# Replacements in a nanobody designed against Cas2

The target is the bacterial CRISPR-associated endoribonuclease Cas2.

Target sequence: MGSQFIVVVYDISNDKRRTKLHNALLDHGTPVQYSVFECLLDEDGLARMKRAVGKIIRPRVDRVRYYYLCQSCLKKVEITSGVEVLSEEQVIVV

Starting nanobody, numbered sequentially rather than by an antibody scheme: QVQLQESGGGLVQAGGSLRLSCAASGNTLSKSIMGWYRQAPGKEREFVAAINPGGITLYADSVKGRFTISRDNAKNTVYLQMNSLKPEDTAVYYCASILGFYWGQGTQVTVSS

This is the structural model for those sequences.
């Protein structure tokens, strides 16, 4: 089993735990939106990330989801803000 | 503003090699998962390869063993070494952050038989 693309999404109500989880996830992936990380990890890396998450969350109240994306799914990813326009447009657009 | 510029494309005979480069300007992308997509005329965009900041890689099955992605964080650059090229590899190759927030303009790779 090689590496795998994983999207981690969490909902943590406690501010201190949420910050701690965010900081821990920086060792394993990249924050891409509020409470969303993308990760590219091998099997050992995934296990380490899950252990780090488990040390922080309270399972009764905290929610963490792991979405495992296959290669065929990656080619279908769409982003609303695609290619960035080069020139910084003045007040007209902003 | 981050801008991505691909280079290294061109015409090559089947079995040949090319090395694509993707230079970022503006901000550093050293903490982002970077990758390559490709699109042939009339076809959907296809994932090719990705690399995370620590060097972990993922490849499409169609290129595994033939293509190698790498990064040089000091130069803010991502590379795609393409060996054993086939006519089916003919496409415009795009460098991107893997969720597509930053995209390059693309570089044409044409593999003749």

All structures and effects on binding described here are computed, and none has been measured by experiment.

## I33V, Y59W and L99D

The predicted affinity of this variant comes out behind that of the starting nanobody, the incumbent against which it is judged. The replacements shorten a CDR1 side chain, enlarge a CDR2 ring and put a negative charge in CDR3. Neither design settles into a reliable position on Cas2, so contacts cannot explain the loss.

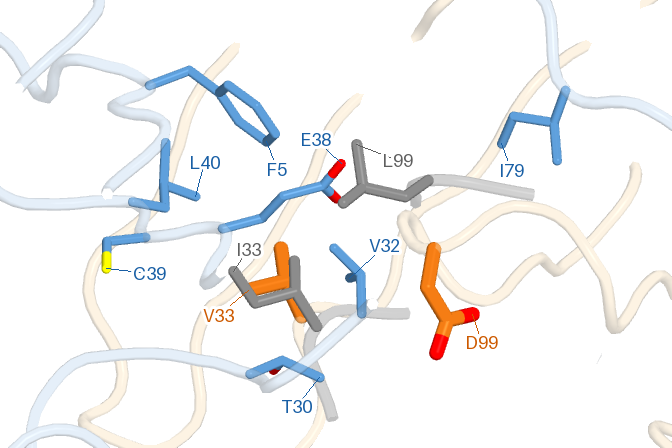
Binder replacements I33V and L99D near target F5, V32, E38 and L40, with old side chains gray, new ones orange and target residues blue. Here and below, any dashes link polar atoms that lie close in one sampled model; the text follows the consensus of the predictions, so the two can differ.

## I51V, L58A and I98R

Placed in the incumbent, these replacements leave predicted binding about where it was. The variant does have a definable interface. In the binder's CDR2, V51 grazes target L40 and A58 rests against target F5. In CDR3, R98 lies against target V32 and hydrogen bonds to its backbone. These contacts bring no clear advantage, and the starting design stays.

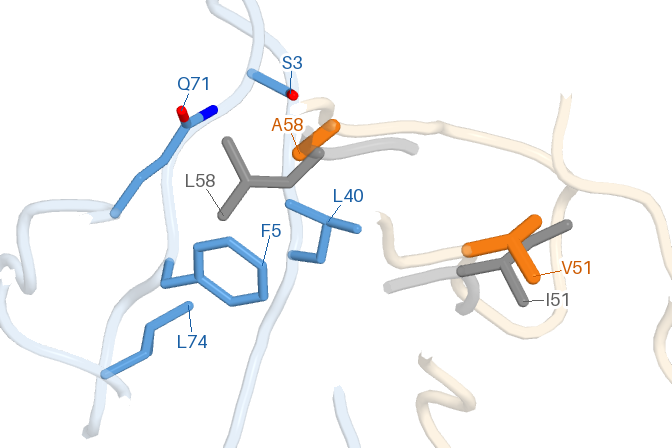
Binder replacements L58A and I51V with target F5, L40, Q71 and L74.

## I56S and L58F

This pair is predicted to weaken binding and is not kept. Within CDR2, it trades a branched hydrocarbon for a small hydroxyl side chain and a leucine for an aromatic ring. Losing nonpolar surface at binder position 56 may matter, but there is no dependable complex in which to check.

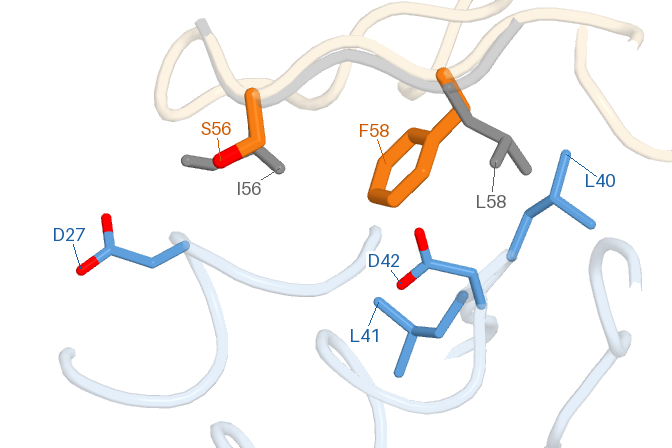
Binder replacements L58F and I56S with target D27, L40, L41 and D42, the earlier binder overlaid on the variant's pose.

## I56T and I98L

Modeled binding by this variant trails that of the incumbent. Threonine keeps the branching at binder position 56 but adds polarity, while leucine moves the branch point at position 98 in CDR3. The variant's placement is too uncertain to show which replacement is costly.

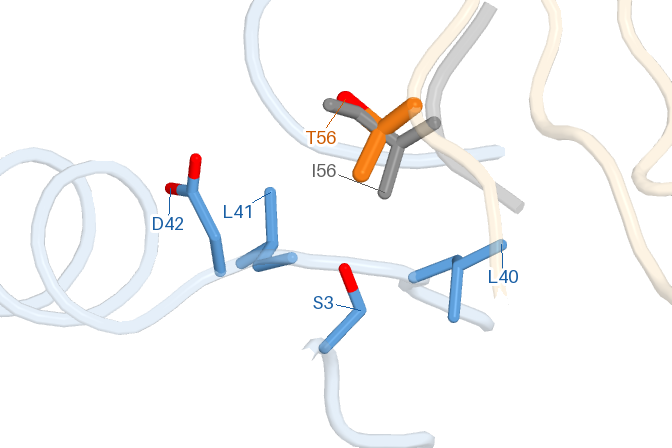
Binder replacement I56T with target S3, L40, L41 and D42.

## I33S, L58F and G100S

Set against the incumbent, this variant is predicted to be a weaker binder. It adds hydroxyl groups to CDR1 and CDR3 and again offers no trustworthy contacts. L58F has now appeared in two losing variants, but always with other replacements, so its own effect is unresolved.

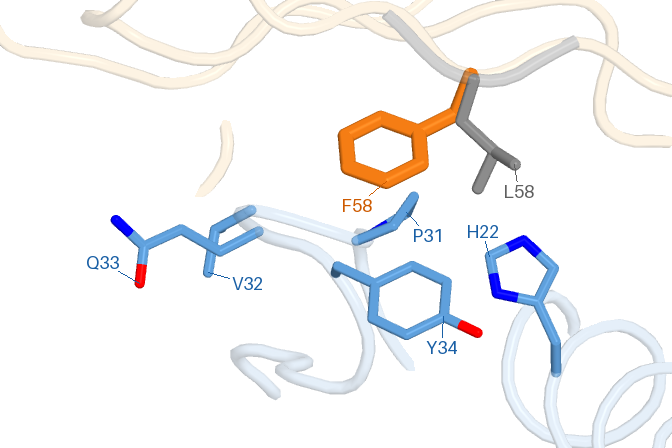
Binder replacement L58F with target H22, P31, V32 and Y34, the earlier binder overlaid on the variant's pose.

## I33P and F101T

After these replacements, the nanobody is expected to bind much as before. Proline restricts the CDR1 backbone, and threonine replaces a large ring in CDR3. With neither design reliably placed, this tolerance says little about the interface, and the incumbent stays.

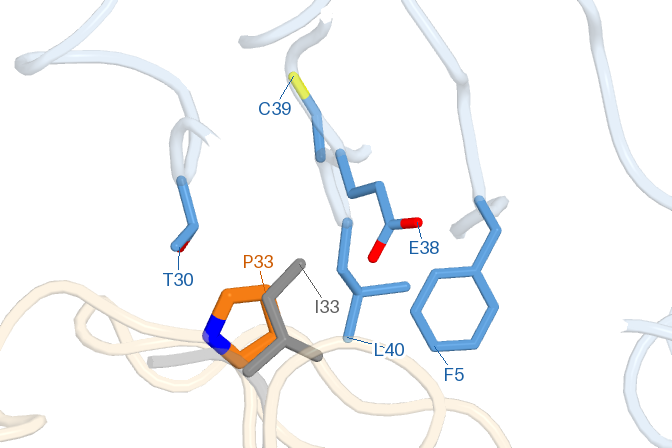
Binder replacement I33P with target F5, T30, E38 and L40.

## I33Y, I98K and F101L

The computed affinity of this variant falls behind the incumbent's. CDR1 gains an aromatic ring, while CDR3 loses one and acquires a positive charge. Charge alone is a doubtful explanation, since the variant with arginine at binder position 98 comes out even, and no firm contacts suggest another.

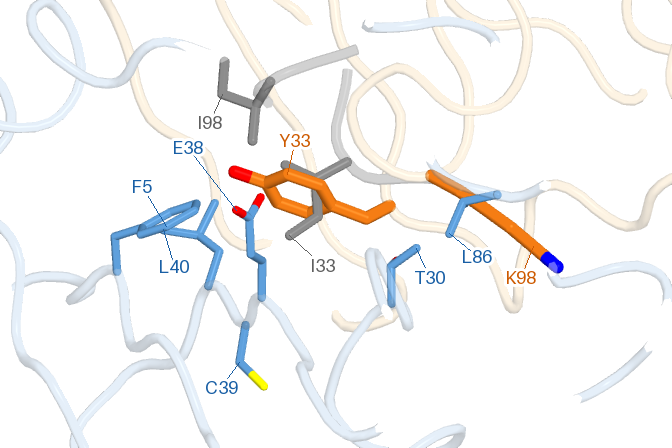
Binder replacements I33Y and I98K with target F5, E38, L40 and L86.

## L58G and L99G

Introducing these glycines shifts predicted binding unfavorably. Each removes a whole leucine side chain and gives its loop more freedom. Lost nonpolar surface or a greater cost of ordering the loops could be responsible, although the model establishes no binding orientation to support either idea.

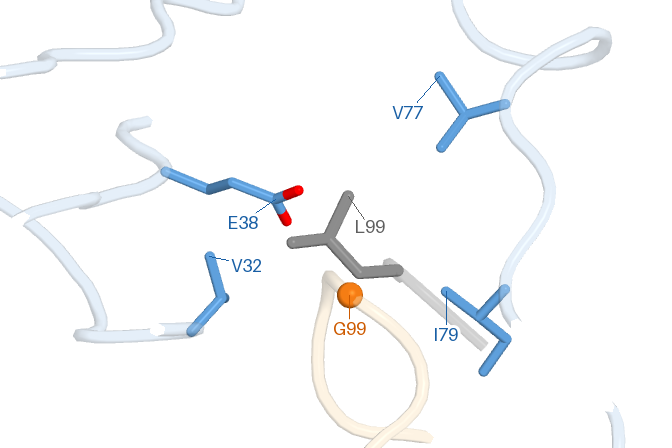
Binder replacement L99G with target V32, E38, V77 and I79.

## A50H and I56K

The calculations predict that this pair weakens binding. Two nonpolar CDR2 side chains give way to a polar ring and a long, charged chain. The contacts are uncertain, but lysine joins serine and threonine as a polar residue at binder position 56 in a losing variant.

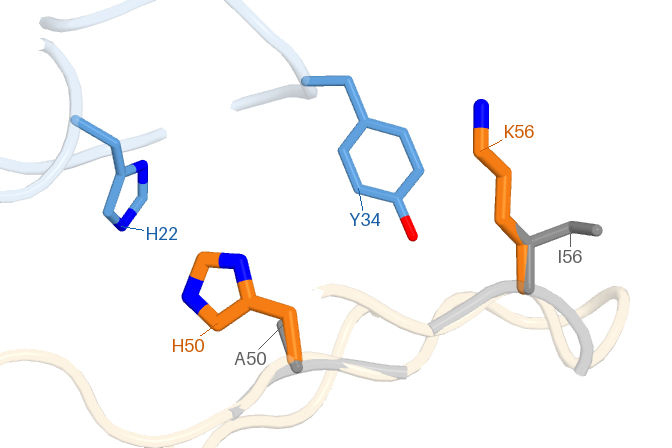
Binder replacements I56K and A50H with target H22 and Y34, the earlier binder overlaid on the variant's pose.

## I33W, Y59H and L99I

Predicted binding by this variant falls short of the incumbent's. The replacements add bulk to CDR1, shrink a CDR2 ring and alter a branch point in CDR3. No convincing complex emerges to explain the result, and the starting sequence remains the incumbent.

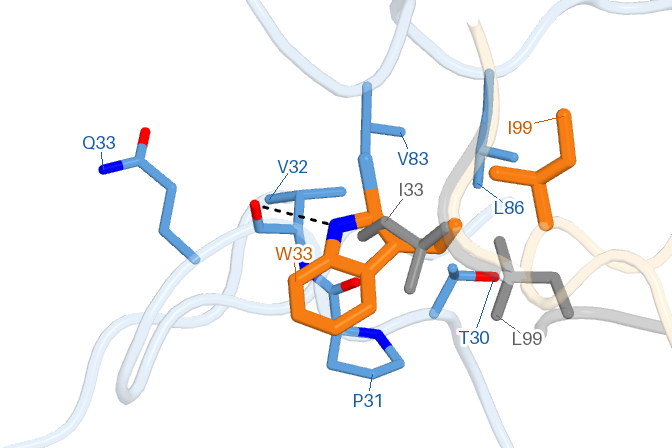
Binder replacements L99I and I33W with target T30, V32, V83 and L86, the earlier binder overlaid on the variant's pose.

## A50V, I56L and L58W

This variant is predicted to be a stronger binder and becomes the incumbent. Where the starting design has no settled orientation, the new CDR2 makes well-defined contacts. Binder V50 rests on target L40, and binder L56 lies across target S3, L40, L41 and D42. Binder W58 spans target S3, F5, L40, C70, Q71 and L74.

All three side chains converge on L40, in a strand of the target. A reasonable inference is that they bury a nonpolar patch together, with the broad tryptophan ring bridging from the strands to the adjacent helix. Because the replacements arrive together, none can take sole credit.

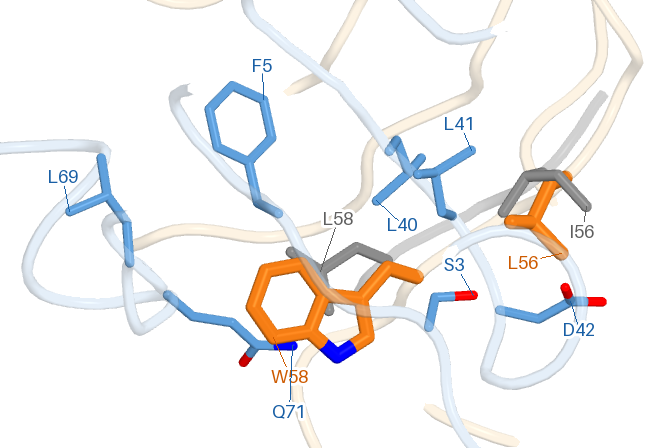
Binder replacements L58W and I56L with target S3, F5, L40, D42 and Q71.

## K31R and F101L

After these replacements, the nanobody is expected to bind more tightly, and both are carried forward. In CDR1, R31 keeps the backbone hydrogen bond that lysine makes to target T30, an interaction that needs no particular side chain. In CDR3, F101 contacts target V32 and I79, whereas L101 contacts target I79 and G82. Binder L99 also loses its contact with target F5. These small exchanges do not readily explain the gain.

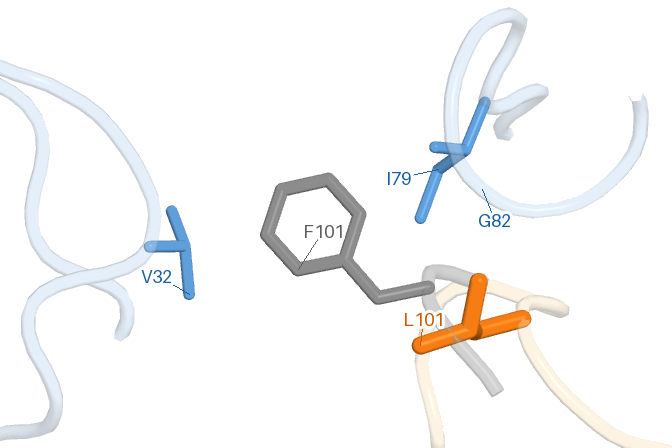
Binder replacement F101L with target V32, I79 and G82.

## I33G, N52V and I98L

The predicted affinity of this variant comes out far behind the incumbent's, and its position on Cas2 is no longer reliable. In the incumbent, binder I33 rests against target F5, and binder I98 against target F5 and L74. Binder N52, in CDR2, contacts target L40 and hydrogen bonds to its backbone.

Glycine has no side chain to pack, valine cannot make a side-chain hydrogen bond, and leucine presents a different shape. Any of these could contribute to the loss, and none is kept.

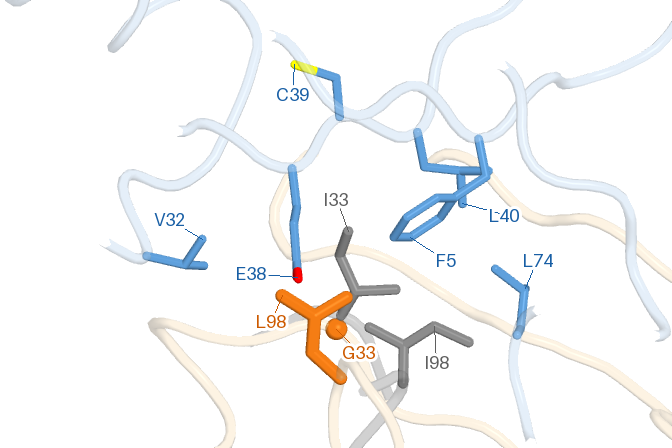
Binder replacements I98L and I33G with target F5, E38, L40 and L74, the variant overlaid on the earlier design's pose.

## S32A, G100L and L101G

Placed in the incumbent, these replacements give a large favorable shift in predicted binding, and the variant takes over. Neither S32 nor G100 of the binder has a consistent target contact beforehand. Now A32 brushes target T30 and E38, and L100 packs against target V32. Binder G101 only grazes target I79, giving up the leucine's packing on target I79 and G82.

The nanobody also shifts on Cas2. Binder I33 gains a backbone hydrogen bond to target E38, binder I98 reaches target V77, and binder L56 regains target S3, while binder W58 loses target L74. In effect, a leucine moves one place along CDR3. That may let the loop cover nonpolar V32 on the target and sit more comfortably, though the contribution of S32A cannot be separated.

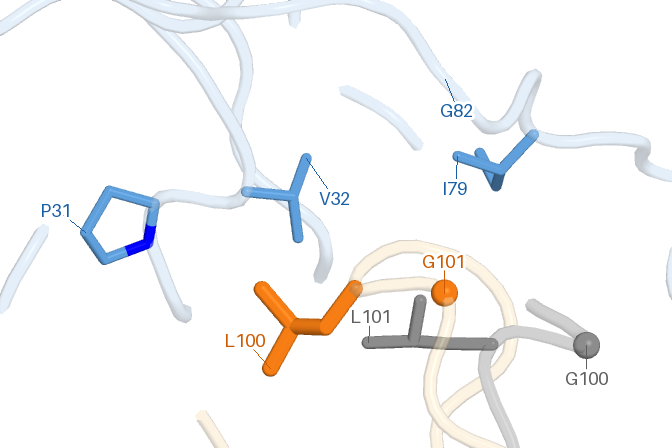
Binder replacements L101G and G100L with target P31, V32, I79 and G82.

## R31S and W58T

This pair is predicted to weaken binding greatly, and the incumbent stays. The variant has no dependable placement. In the incumbent, binder W58 covers target S3, F5, L40, C70 and Q71, a surface that threonine is too small to span. Binder R31 bonds to target T30 through its backbone, as serine could in principle. Loss of the ring is therefore the likelier cause, although it is not tested alone.

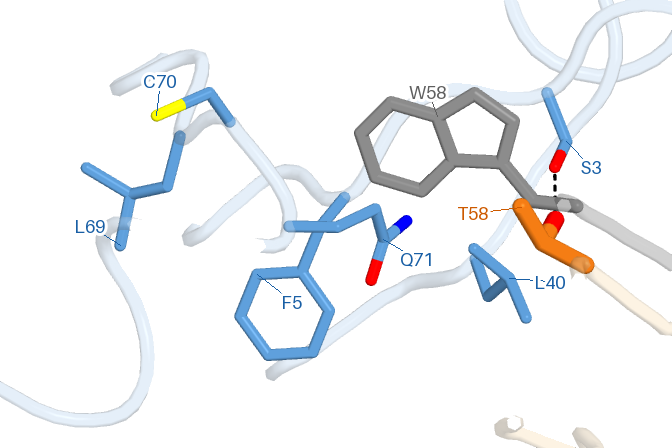
Binder replacement W58T with target S3, F5, L40, C70 and Q71.

## W58R, Y59A and L100F

Modeled binding by this variant trails the incumbent's by a wide margin, and the interface becomes uncertain. Arginine brings charge to the place where binder W58 covers nonpolar F5 and L40 of the target. Binder Y59 makes a backbone hydrogen bond to target Q71, and its ring may help hold that backbone in place. Phenylalanine may also fit target V32 less well than binder L100 does. These possibilities cannot be distinguished, and all three replacements are dropped.

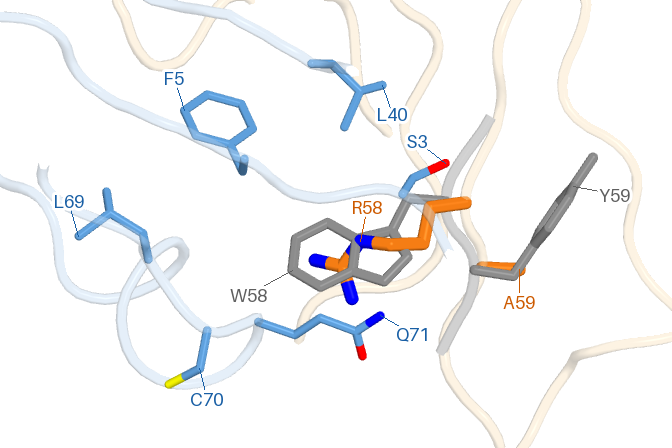
Binder replacements W58R and Y59A with target F5, L40, C70 and Q71, the variant overlaid on the earlier design's pose.

## L56E, T57V and G101L

After these replacements, the nanobody is expected to bind far more loosely, with no settled orientation. Glutamate puts a negative charge where binder L56 meets target S3, L40, L41 and D42, plausibly a poor match for both the leucines and the aspartate. Binder T57 makes a backbone hydrogen bond to target S3, which valine need not break.

G101L restores bulk where the binder only skims target I79. Leucine at this position belongs to an earlier improvement, so any harm here would presumably depend on context, such as the neighboring binder L100. The incumbent is retained.

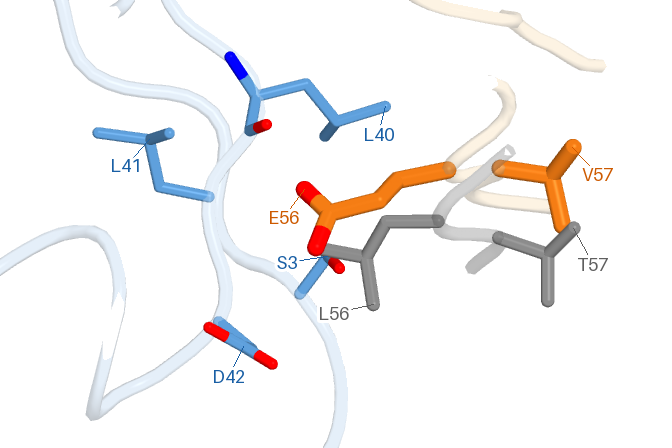
Binder replacements L56E and T57V with target S3, L40, L41 and D42.

## K31R, S32A, A50V, I56L, L58W, G100L and F101G together

The best design overall carries these seven replacements, with position 101 reaching glycine by way of leucine. It is predicted to bind far better than the starting nanobody, and its interface is modeled with confidence.

Final sequence: QVQLQESGGGLVQAGGSLRLSCAASGNTLSRAIMGWYRQAPGKEREFVAVINPGGLTWYADSVKGRFTISRDNAKNTVYLQMNSLKPEDTAVYYCASILLGYWGQGTQVTVSS

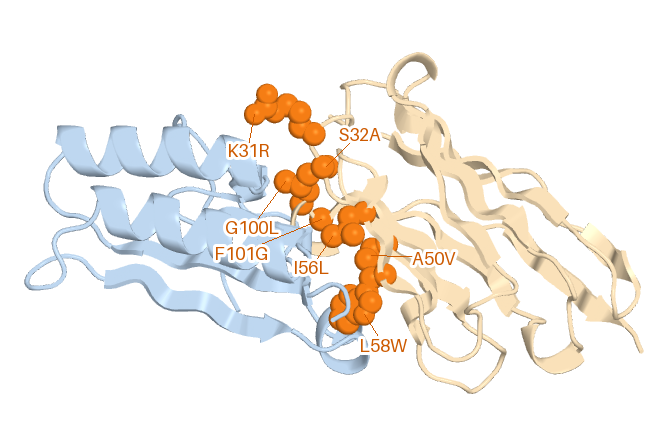
The whole final complex, with Cas2 pale blue, the nanobody pale orange and side chains that differ from the start as orange spheres.

## What the predictions favor against Cas2

The predictions favor nonpolar cover over the target's strand residues F5, V32 and L40. In the binder's CDR2, this means a compact valine at 50, a leucine at 56 and a broad tryptophan at 58, joined by aliphatic I33 from CDR1. In CDR3, I98 meets target L74 and V77, L99 meets target F5, V32, E38 and V77, and L100 adds to the cover of target V32. The favored combination places glycine at binder position 101 and alanine at 32.

Polar contacts surround this core. Binder N52 bonds to the backbone of target L40, and binder R31, I33, T57 and Y59 make backbone hydrogen bonds to target T30, E38, S3 and Q71, respectively. For these backbone bonds, loop shape may matter as much as side-chain identity. The binder's framework engages the target helix, with F47 against target Q71 and L74. Target K75 receives packing from binder Y37, a salt bridge from binder E44 and a backbone hydrogen bond from binder R45.

Since every variant combines replacements, preferences at single positions remain inferences. With that limit, the predictions argue against polar or charged side chains at binder position 56, against exchanging binder W58 for a small or charged residue, and against giving up the packing of binder I33 along with the hydrogen bond of binder N52.